A valine on a strand of bacterial ketosteroid isomerase lay at the centre of the target site. The starting design, a 78-residue minibinder, covered it with its first helix and paired its second strand with the target's strand, backbone to backbone. All structures here were predicted, and every verdict on binding was computed from their interfaces rather than measured.

Target sequence: MSEHSNAPETERAPADAVRRYYRLVDDGDVGGLIQLFEPTAEYHRPGYDKLTGHDELERFYREERVIESGRHTIRGLVTADREVAVQGEFRGILRDGRKASVEFADFFTVTPAGRFSRRKTFFYTPLV

Starting binder: SKIEKLALIIIILRALLRMAKAMGMSIKEMIEFIERKAEELLEELKKDKEFKGYDPSMEVEEKDGSIEVTASAERKKQ

Predicted starting complex, target first:
């Protein structure tokens, strides 16, 4: 069942890939979201060494995230060439019942195949 | 860069949304207001040399009681 009527033939609409990523991560679909990354993709985020490739990404999403549930809300999205930047908010609940709420910025580089070669995340965290 | 300039425009539009909400505008009024401001900013962006050969565009949409602003610049089709 490789075709759902139409193969996505043309537009690697980078924004569509990014919106799909947030839906999959909010749904907890780790297998699905990993497929949105190139096998050699890099992910940079605060608090972790750079993650490279599907094995490291899958380990991060399955083992190192402690979020029980949550939702990413996109507030702004920009795309130019093969880059997408997102401004948004994450709200969720940790496994121990504590709430998490953070504003974030995400930067994606999207290949012509519509997959991520790079993701870089920034969090808006007050230091004072 | 082009993505940085688009991101700055989003920041401006988000600030204008806050002002519109403080003035008591409804969500529909805020969207219409922001769409007009986005068009103005887009016209200025088209004059920027960095966007030569590109078609910048913006979309404003309500999703789940929140307003989302999207901006993109695609290479012109010749």
């Amino acid at each position: 069942m490789s075709e759902h009527s139409n193969a996505p033939e043309t537009e690697r609409a980078p924004a569509d890939a990014v919106r799909r990523y947030y839906r999959l991560v909010d749904d907890g679909d780790v297998g699905g979201l990993i497929q949105l990354f190139e096998p050699t993709a890099e992910y940079h985020r605060p608090g972790y060494d750079k993650l490279t490739g599907h094995d490291e990404l899958e380990r991060f999403y399955r083992e190192e995230r402690v979020i029980e549930s949550g939702r990413h809300t996109i507030r702004g999205l920009v795309t130019a060439d093969r880059e997408v930047a997102v401004q948004g908010e994450f709200r969720g609940i940790l496994r121990d019942g504590r709430k998490a709420s953070v504003e974030f910025a995400d930067f994606f580089t999207v290949t012509p195949a519509g997959r991520f070669s790079r993701r870089k995340t920034f969090f808006y965290t007050p230091l004072v | 860069s082009k993505i940085e300039k688009l991101a700055l425009i989003i920041i401006i539009l988000r600030a204008l949304l806050r002002m519109a909400k403080a003035m008591g505008m409804s969500i529909k009024e805020m969207i219409e207001f922001i769409e007009r401001k986005a068009e103005e900013l887009l016209e200025e962006l088209k004059k920027d040399k960095e966007f030569k050969g590109y078609d910048p565009s913006m979309e404003v949409e309500e999703k789940d009681g929140s307003i989302e602003v999207t901006a993109s610049a695609e290479r012109k089709k010749q």

Each mutant was made from the current lead, initially this starting design, and all mutations were in the binder.

## Mutant 1: Y54H+R75H

Binder Y54 hydrogen-bonded to and rested against D81 in a target loop, which the binder's own R75 only grazed. Computed binding held about level. Both histidines merely brushed D81, suggesting that the tyrosine's hydrogen bond was dispensable.

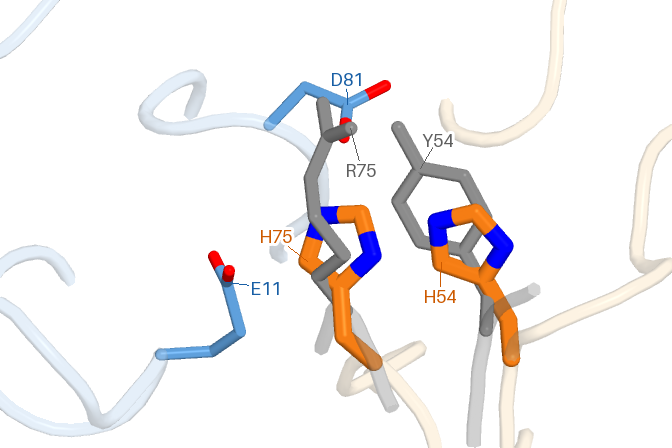
Y54H+R75H near target E11 and D81, with old side chains gray, new ones orange and target residues blue. Dashes in these pictures mark polar contacts in a single prediction; the text follows the consensus of the predictions, so the two can differ.

## Mutant 2: E68D

On the binder's pairing strand, E68 formed a salt bridge with target R19 and lay against target I74. The mutant was predicted to bind worse and had no reliable placement. Aspartate keeps the charge but is a methylene shorter, so reach probably mattered.

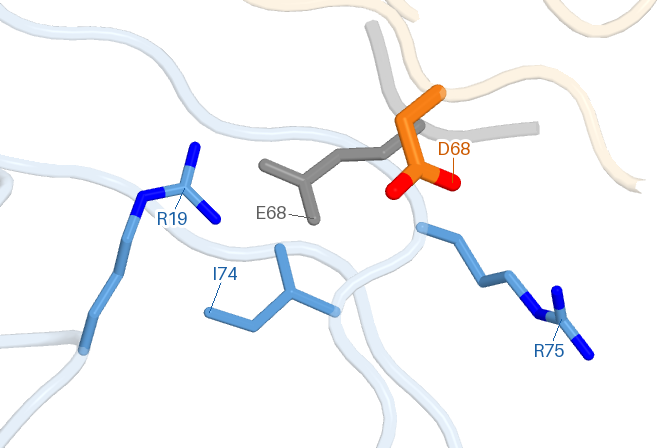
E68D beside target R19, I74 and R75.

## Mutant 3: A73Q

Further along that strand, A73 shared backbone hydrogen bonding with target T79. The modelled interface deteriorated, leaving the binder's position uncertain. Glutamine offers the same backbone groups, so its larger side chain may have disturbed the pairing.

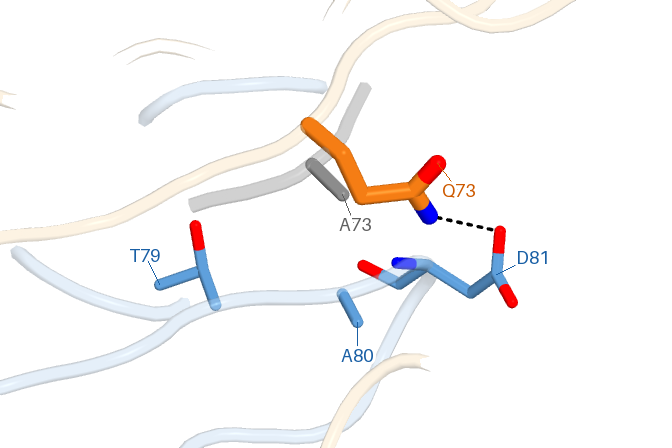
A73Q beside target T79, A80 and D81.

## Mutant 4: K63I

K63, on the binder's first strand, held its positive charge near target R19. The mutation was predicted to be harmless, though no advance. Isoleucine made no lasting target contact, and any repulsion it relieved was apparently minor.

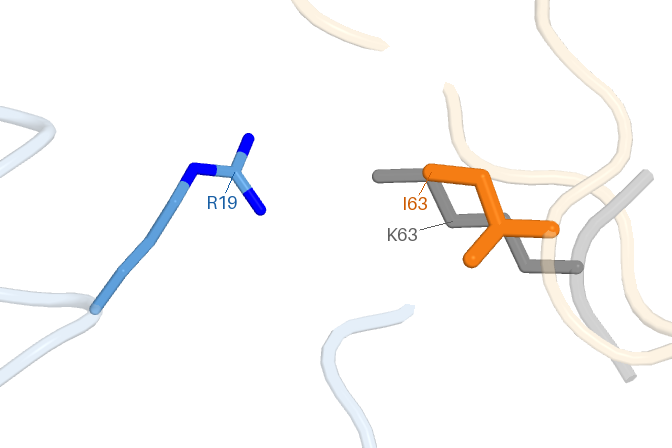
K63I near target R19.

## Mutant 5: I10H

I10, on the binder's helix, leaned on the target's central valine, V78. Computed binding hardly moved. Histidine met target G76 and Q87 instead, perhaps trading one modest contribution for another.

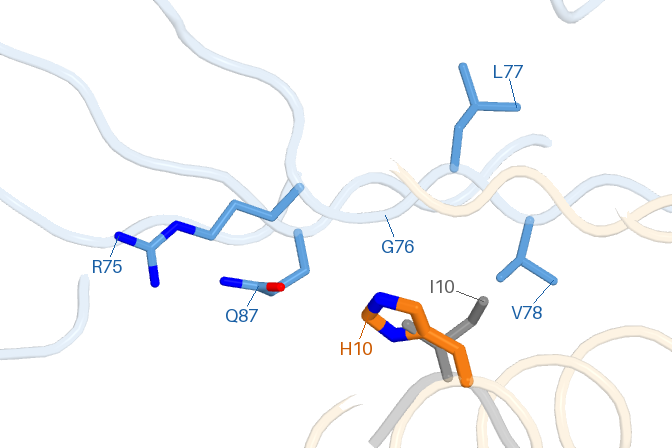
I10H with target R75, G76, L77, V78 and Q87.

## Mutant 6: A71W

In the middle of the pairing strand, binder A71 hydrogen-bonded to the backbone of target L77 and T79 and touched V78. Tryptophan was predicted to be harmful, and no dependable arrangement emerged. An indole was probably too bulky where the backbones had to approach closely.

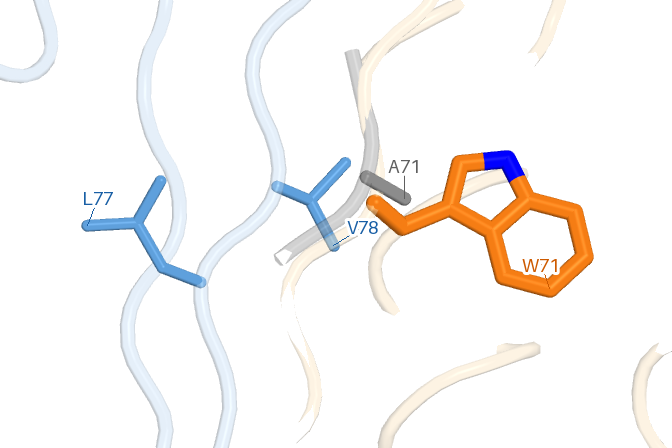
A71W beside target L77 and V78.

## Mutant 7: I3Y+R14Q

On the binder's helix, I3 nestled among target V78, E83, V84 and A85. Binder R14 lay along target R75 and hydrogen-bonded to its backbone, despite their like charges. Computed binding went down, and the docking became uncertain. Tyrosine may have crowded the isoleucine's niche, but neither mutation was tested alone.

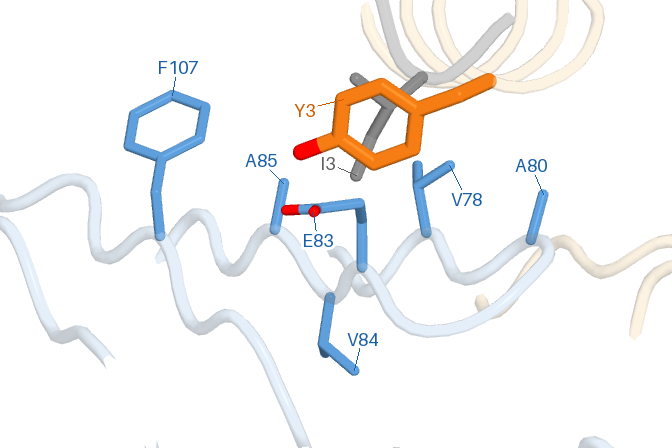
I3Y with target V78, A80, E83, V84, A85 and F107.

## Mutant 8: E68K

This mutation reversed the charge of the binder glutamate that bridged to target R19. The modelled interface deteriorated, with no settled geometry. Lysine presumably replaced attraction to the arginine with repulsion.

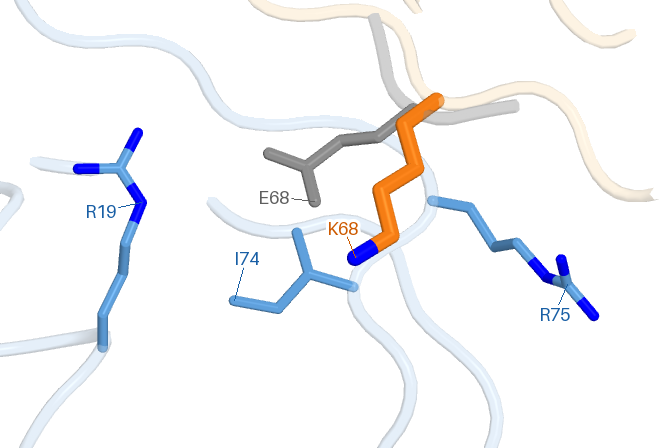
E68K beside target R19, I74 and R75.

## Mutant 9: L6K+R75F

The binder's helical L6 rested on target V78, while binder R75 skirted target D81. This pair was predicted to bind worse and could not be placed reliably. A charge against the greasy valine was a plausible cost, although the phenylalanine could also have contributed.

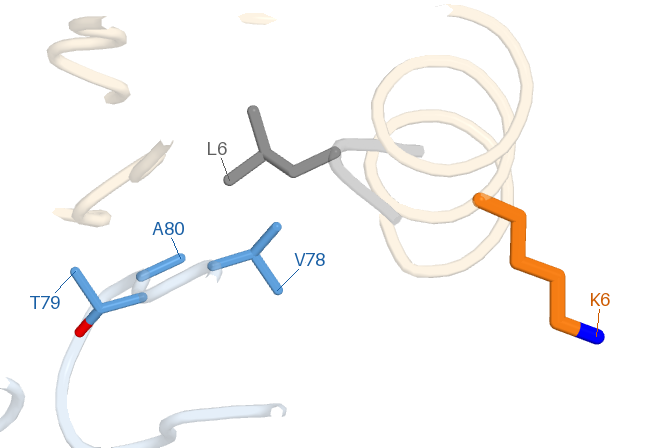
L6K, laid onto the earlier design's pose, with target V78, T79 and A80.

## Mutant 10: S72N+A73T

Both binder residues met target T79, S72 by packing and A73 through its backbone. Computed binding fell, and the new contacts were unclear. As with A73Q, added bulk may have upset this end of the strand, but the two effects could not be separated.

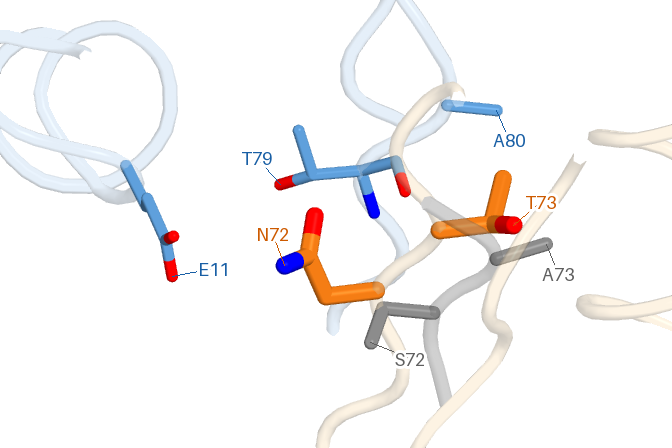
S72N+A73T near target E11, T79 and A80.

## Mutant 11: K63R+E68R

Binder K63 and E68 both sat near target R19, one as a like charge and the other as its salt-bridge partner. The combination was predicted to be harmful, and the complex was poorly defined. Gathering arginines around R19 while removing its acidic partner probably explained this, in line with E68K.

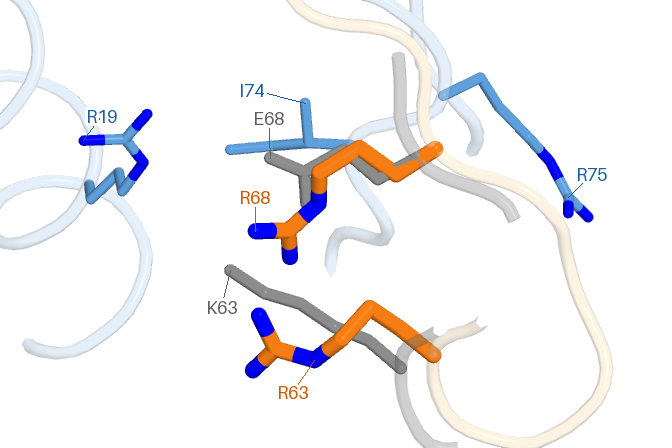
K63R+E68R with target R19, I74 and R75.

## Mutant 12: L6W

Here binder L6, which covered part of target V78, was changed alone. The modelled interface deteriorated, and the binder found no convincing seat. Tryptophan is also hydrophobic, so leucine's size and shape seemed to count.

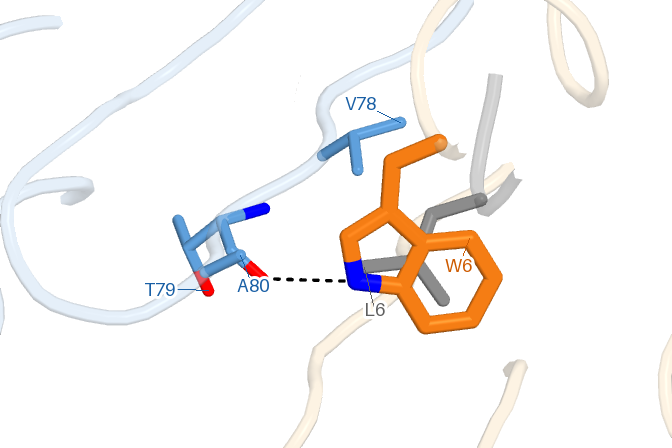
L6W beside target V78, T79 and A80.

## Mutant 13: R14L+S66G

The current lead was still the starting design, with binder R14 against target R75 and binder S66 just reaching target T73 and R75. Computed binding went up, and this mutant became the current lead.

L14 gave up the backbone hydrogen bond but lay against target R75 and Q87, while G66 only skimmed R75. Elsewhere, binder I3 reached target A80, binder K63 gained a backbone hydrogen bond with target R75, and binder Y54 lost its packing against target D81. Leucine probably kept the nonpolar contact without the charge repulsion, although the glycine may have shared the credit.

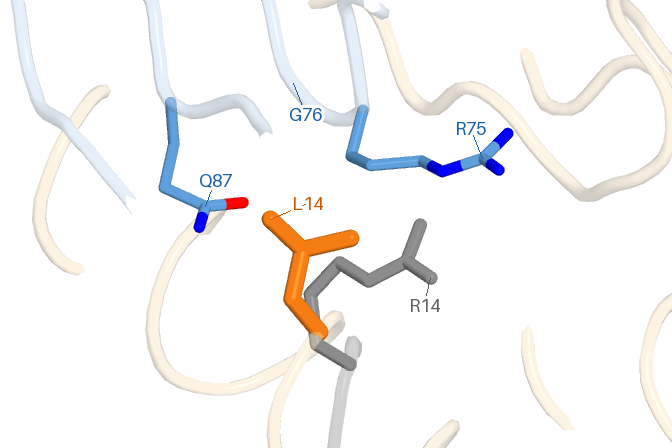
R14L beside target R75, G76 and Q87.

## Mutant 14: L6Y+K63D

Binder L6 sat on target V78, and binder K63, still near target R19, had its backbone hydrogen bond with target R75. The mutant was predicted to bind far worse, with no trustworthy docking. An acid near R19 looked chemically reasonable, so L6W made the aromatic ring the likelier culprit, though that remained unproven.

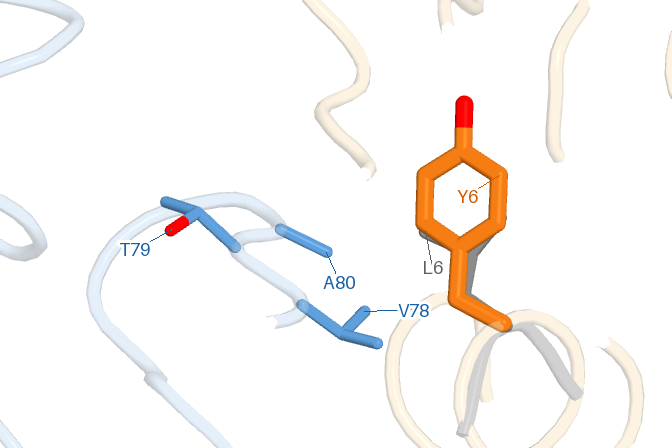
L6Y beside target V78, T79 and A80.

## Mutant 15: E68A+A73E

Binder E68 and A73 held opposite ends of the paired stretch, at target R19 and T79 respectively. Computed binding dropped sharply, and the binder's placement was unresolved. Losing the salt bridge and enlarging the alanine probably combined two liabilities suggested earlier.

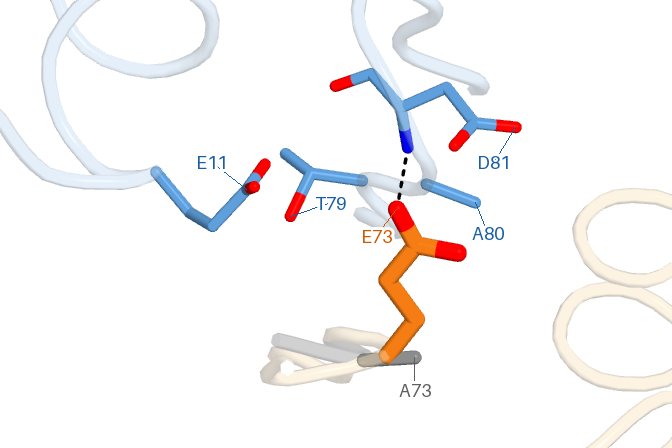
A73E with target E11, T79, A80 and D81.

## Mutant 16: I11T

I11, on the binder's helix, had no consistent contact with the target. Threonine was predicted to be helpful and joined R14L+S66G in the current lead.

T11 hydrogen-bonded to target Q87, and binder A7 gained a backbone hydrogen bond to the same glutamine. Binder Y54 and A71 gained packing against target D81 and V78 respectively, while binder I3 lost target A80. A small hydroxyl-bearing side chain likely suited the glutamine's amide, to which isoleucine could offer no polar partner.

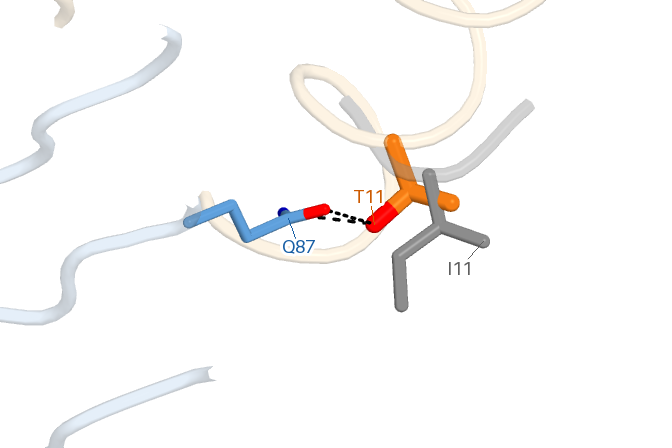
I11T beside target Q87.

## Mutant 17: A7F

A helical turn from T11, binder A7 had only its backbone hydrogen bond to target Q87. The modelled interface improved, and A7F was carried into the current lead.

In place of that bond, the ring spread across target A85, Q87, A105 and F107. It apparently covered a largely nonpolar patch of sheet that a methyl group could not reach, with the target's small alanines leaving it room.

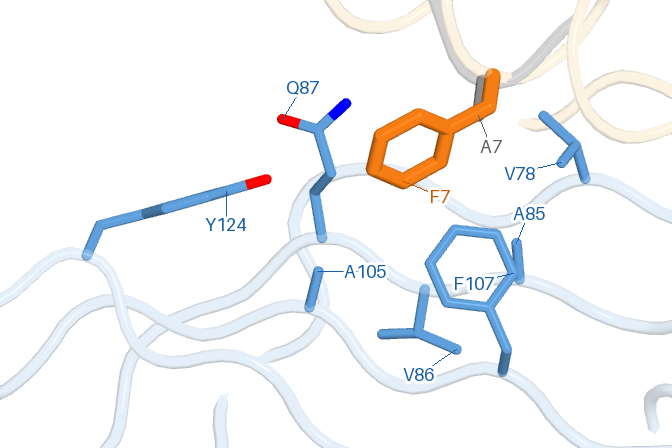
A7F with target V78, A85, V86, Q87, A105, F107 and Y124.

## Mutant 18: I3L+I10V

Binder I3 now touched target V78, T79, E83, V84 and A85, and binder I10 touched target G76 and V78. Computed binding was essentially unchanged, and the current lead stayed.

L3 kept those neighbours and added target A80, while V10 retained only V78. Binder F7 and Y54 lost packing against target A105 and D81 respectively, and binder E74 approached the like-charged target E11. Small gains and losses may have cancelled.

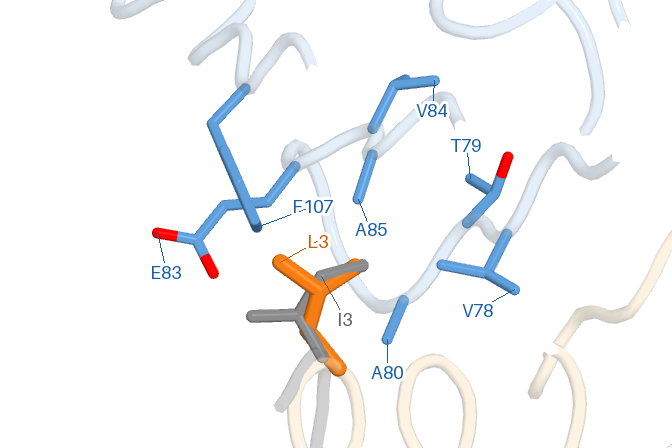
I3L with target V78, T79, A80, E83, V84, A85 and F107.

## Mutant 19: I10V

Binder I10, against target G76 and V78, was now shortened on its own. The mutant was predicted to bind about as well and was not adopted. Valine again kept V78 and lost G76, implying that the glycine contact added little.

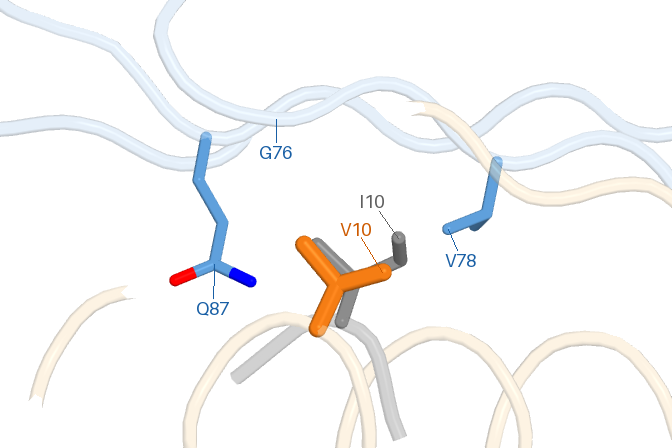
I10V beside target G76, V78 and Q87.

## The best design and its lessons

The best design was mutant 17, carrying A7F+I11T+R14L+S66G. It was predicted to bind far better than the start, with a confidently modelled interface.

Final binder: SKIEKLFLIITILLALLRMAKAMGMSIKEMIEFIERKAEELLEELKKDKEFKGYDPSMEVEEKDGGIEVTASAERKKQ

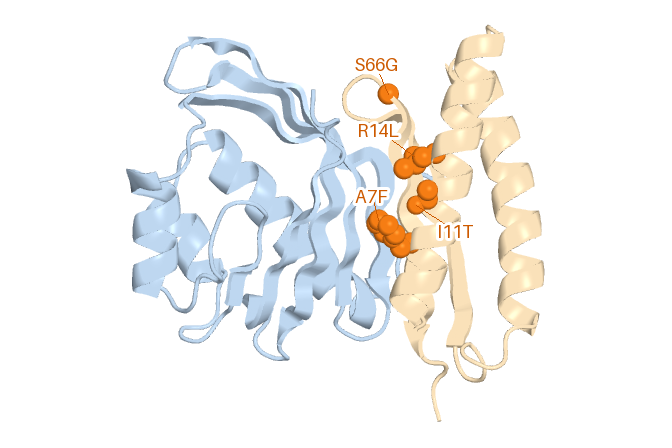
The whole final complex, with the target pale blue, the binder pale orange and side chains that differ from the start as orange spheres.

The predictions favored a binder strand paired through V69, A71 and A73 with the backbone of target R75, L77 and T79. Alanine suited binder positions 71 and 73, where every mutant with a larger residue fared worse. Position 68 called for glutamate's charge and length opposite target R19.

On the binder's helix, they favored aliphatic residues at 3 and 6 around target V78, phenylalanine at 7 over target A85, A105 and F107, and threonine at 11 for target Q87. Leucine at 14, tested only with S66G, appeared preferable to arginine beside target R75. Binder positions 10, 54, 63 and 75 tolerated some change. The features to avoid, by these predictions, were extra bulk at 71 or 73, a shortened or positive side chain at 68, and large aromatics, or possibly a charge, at 6.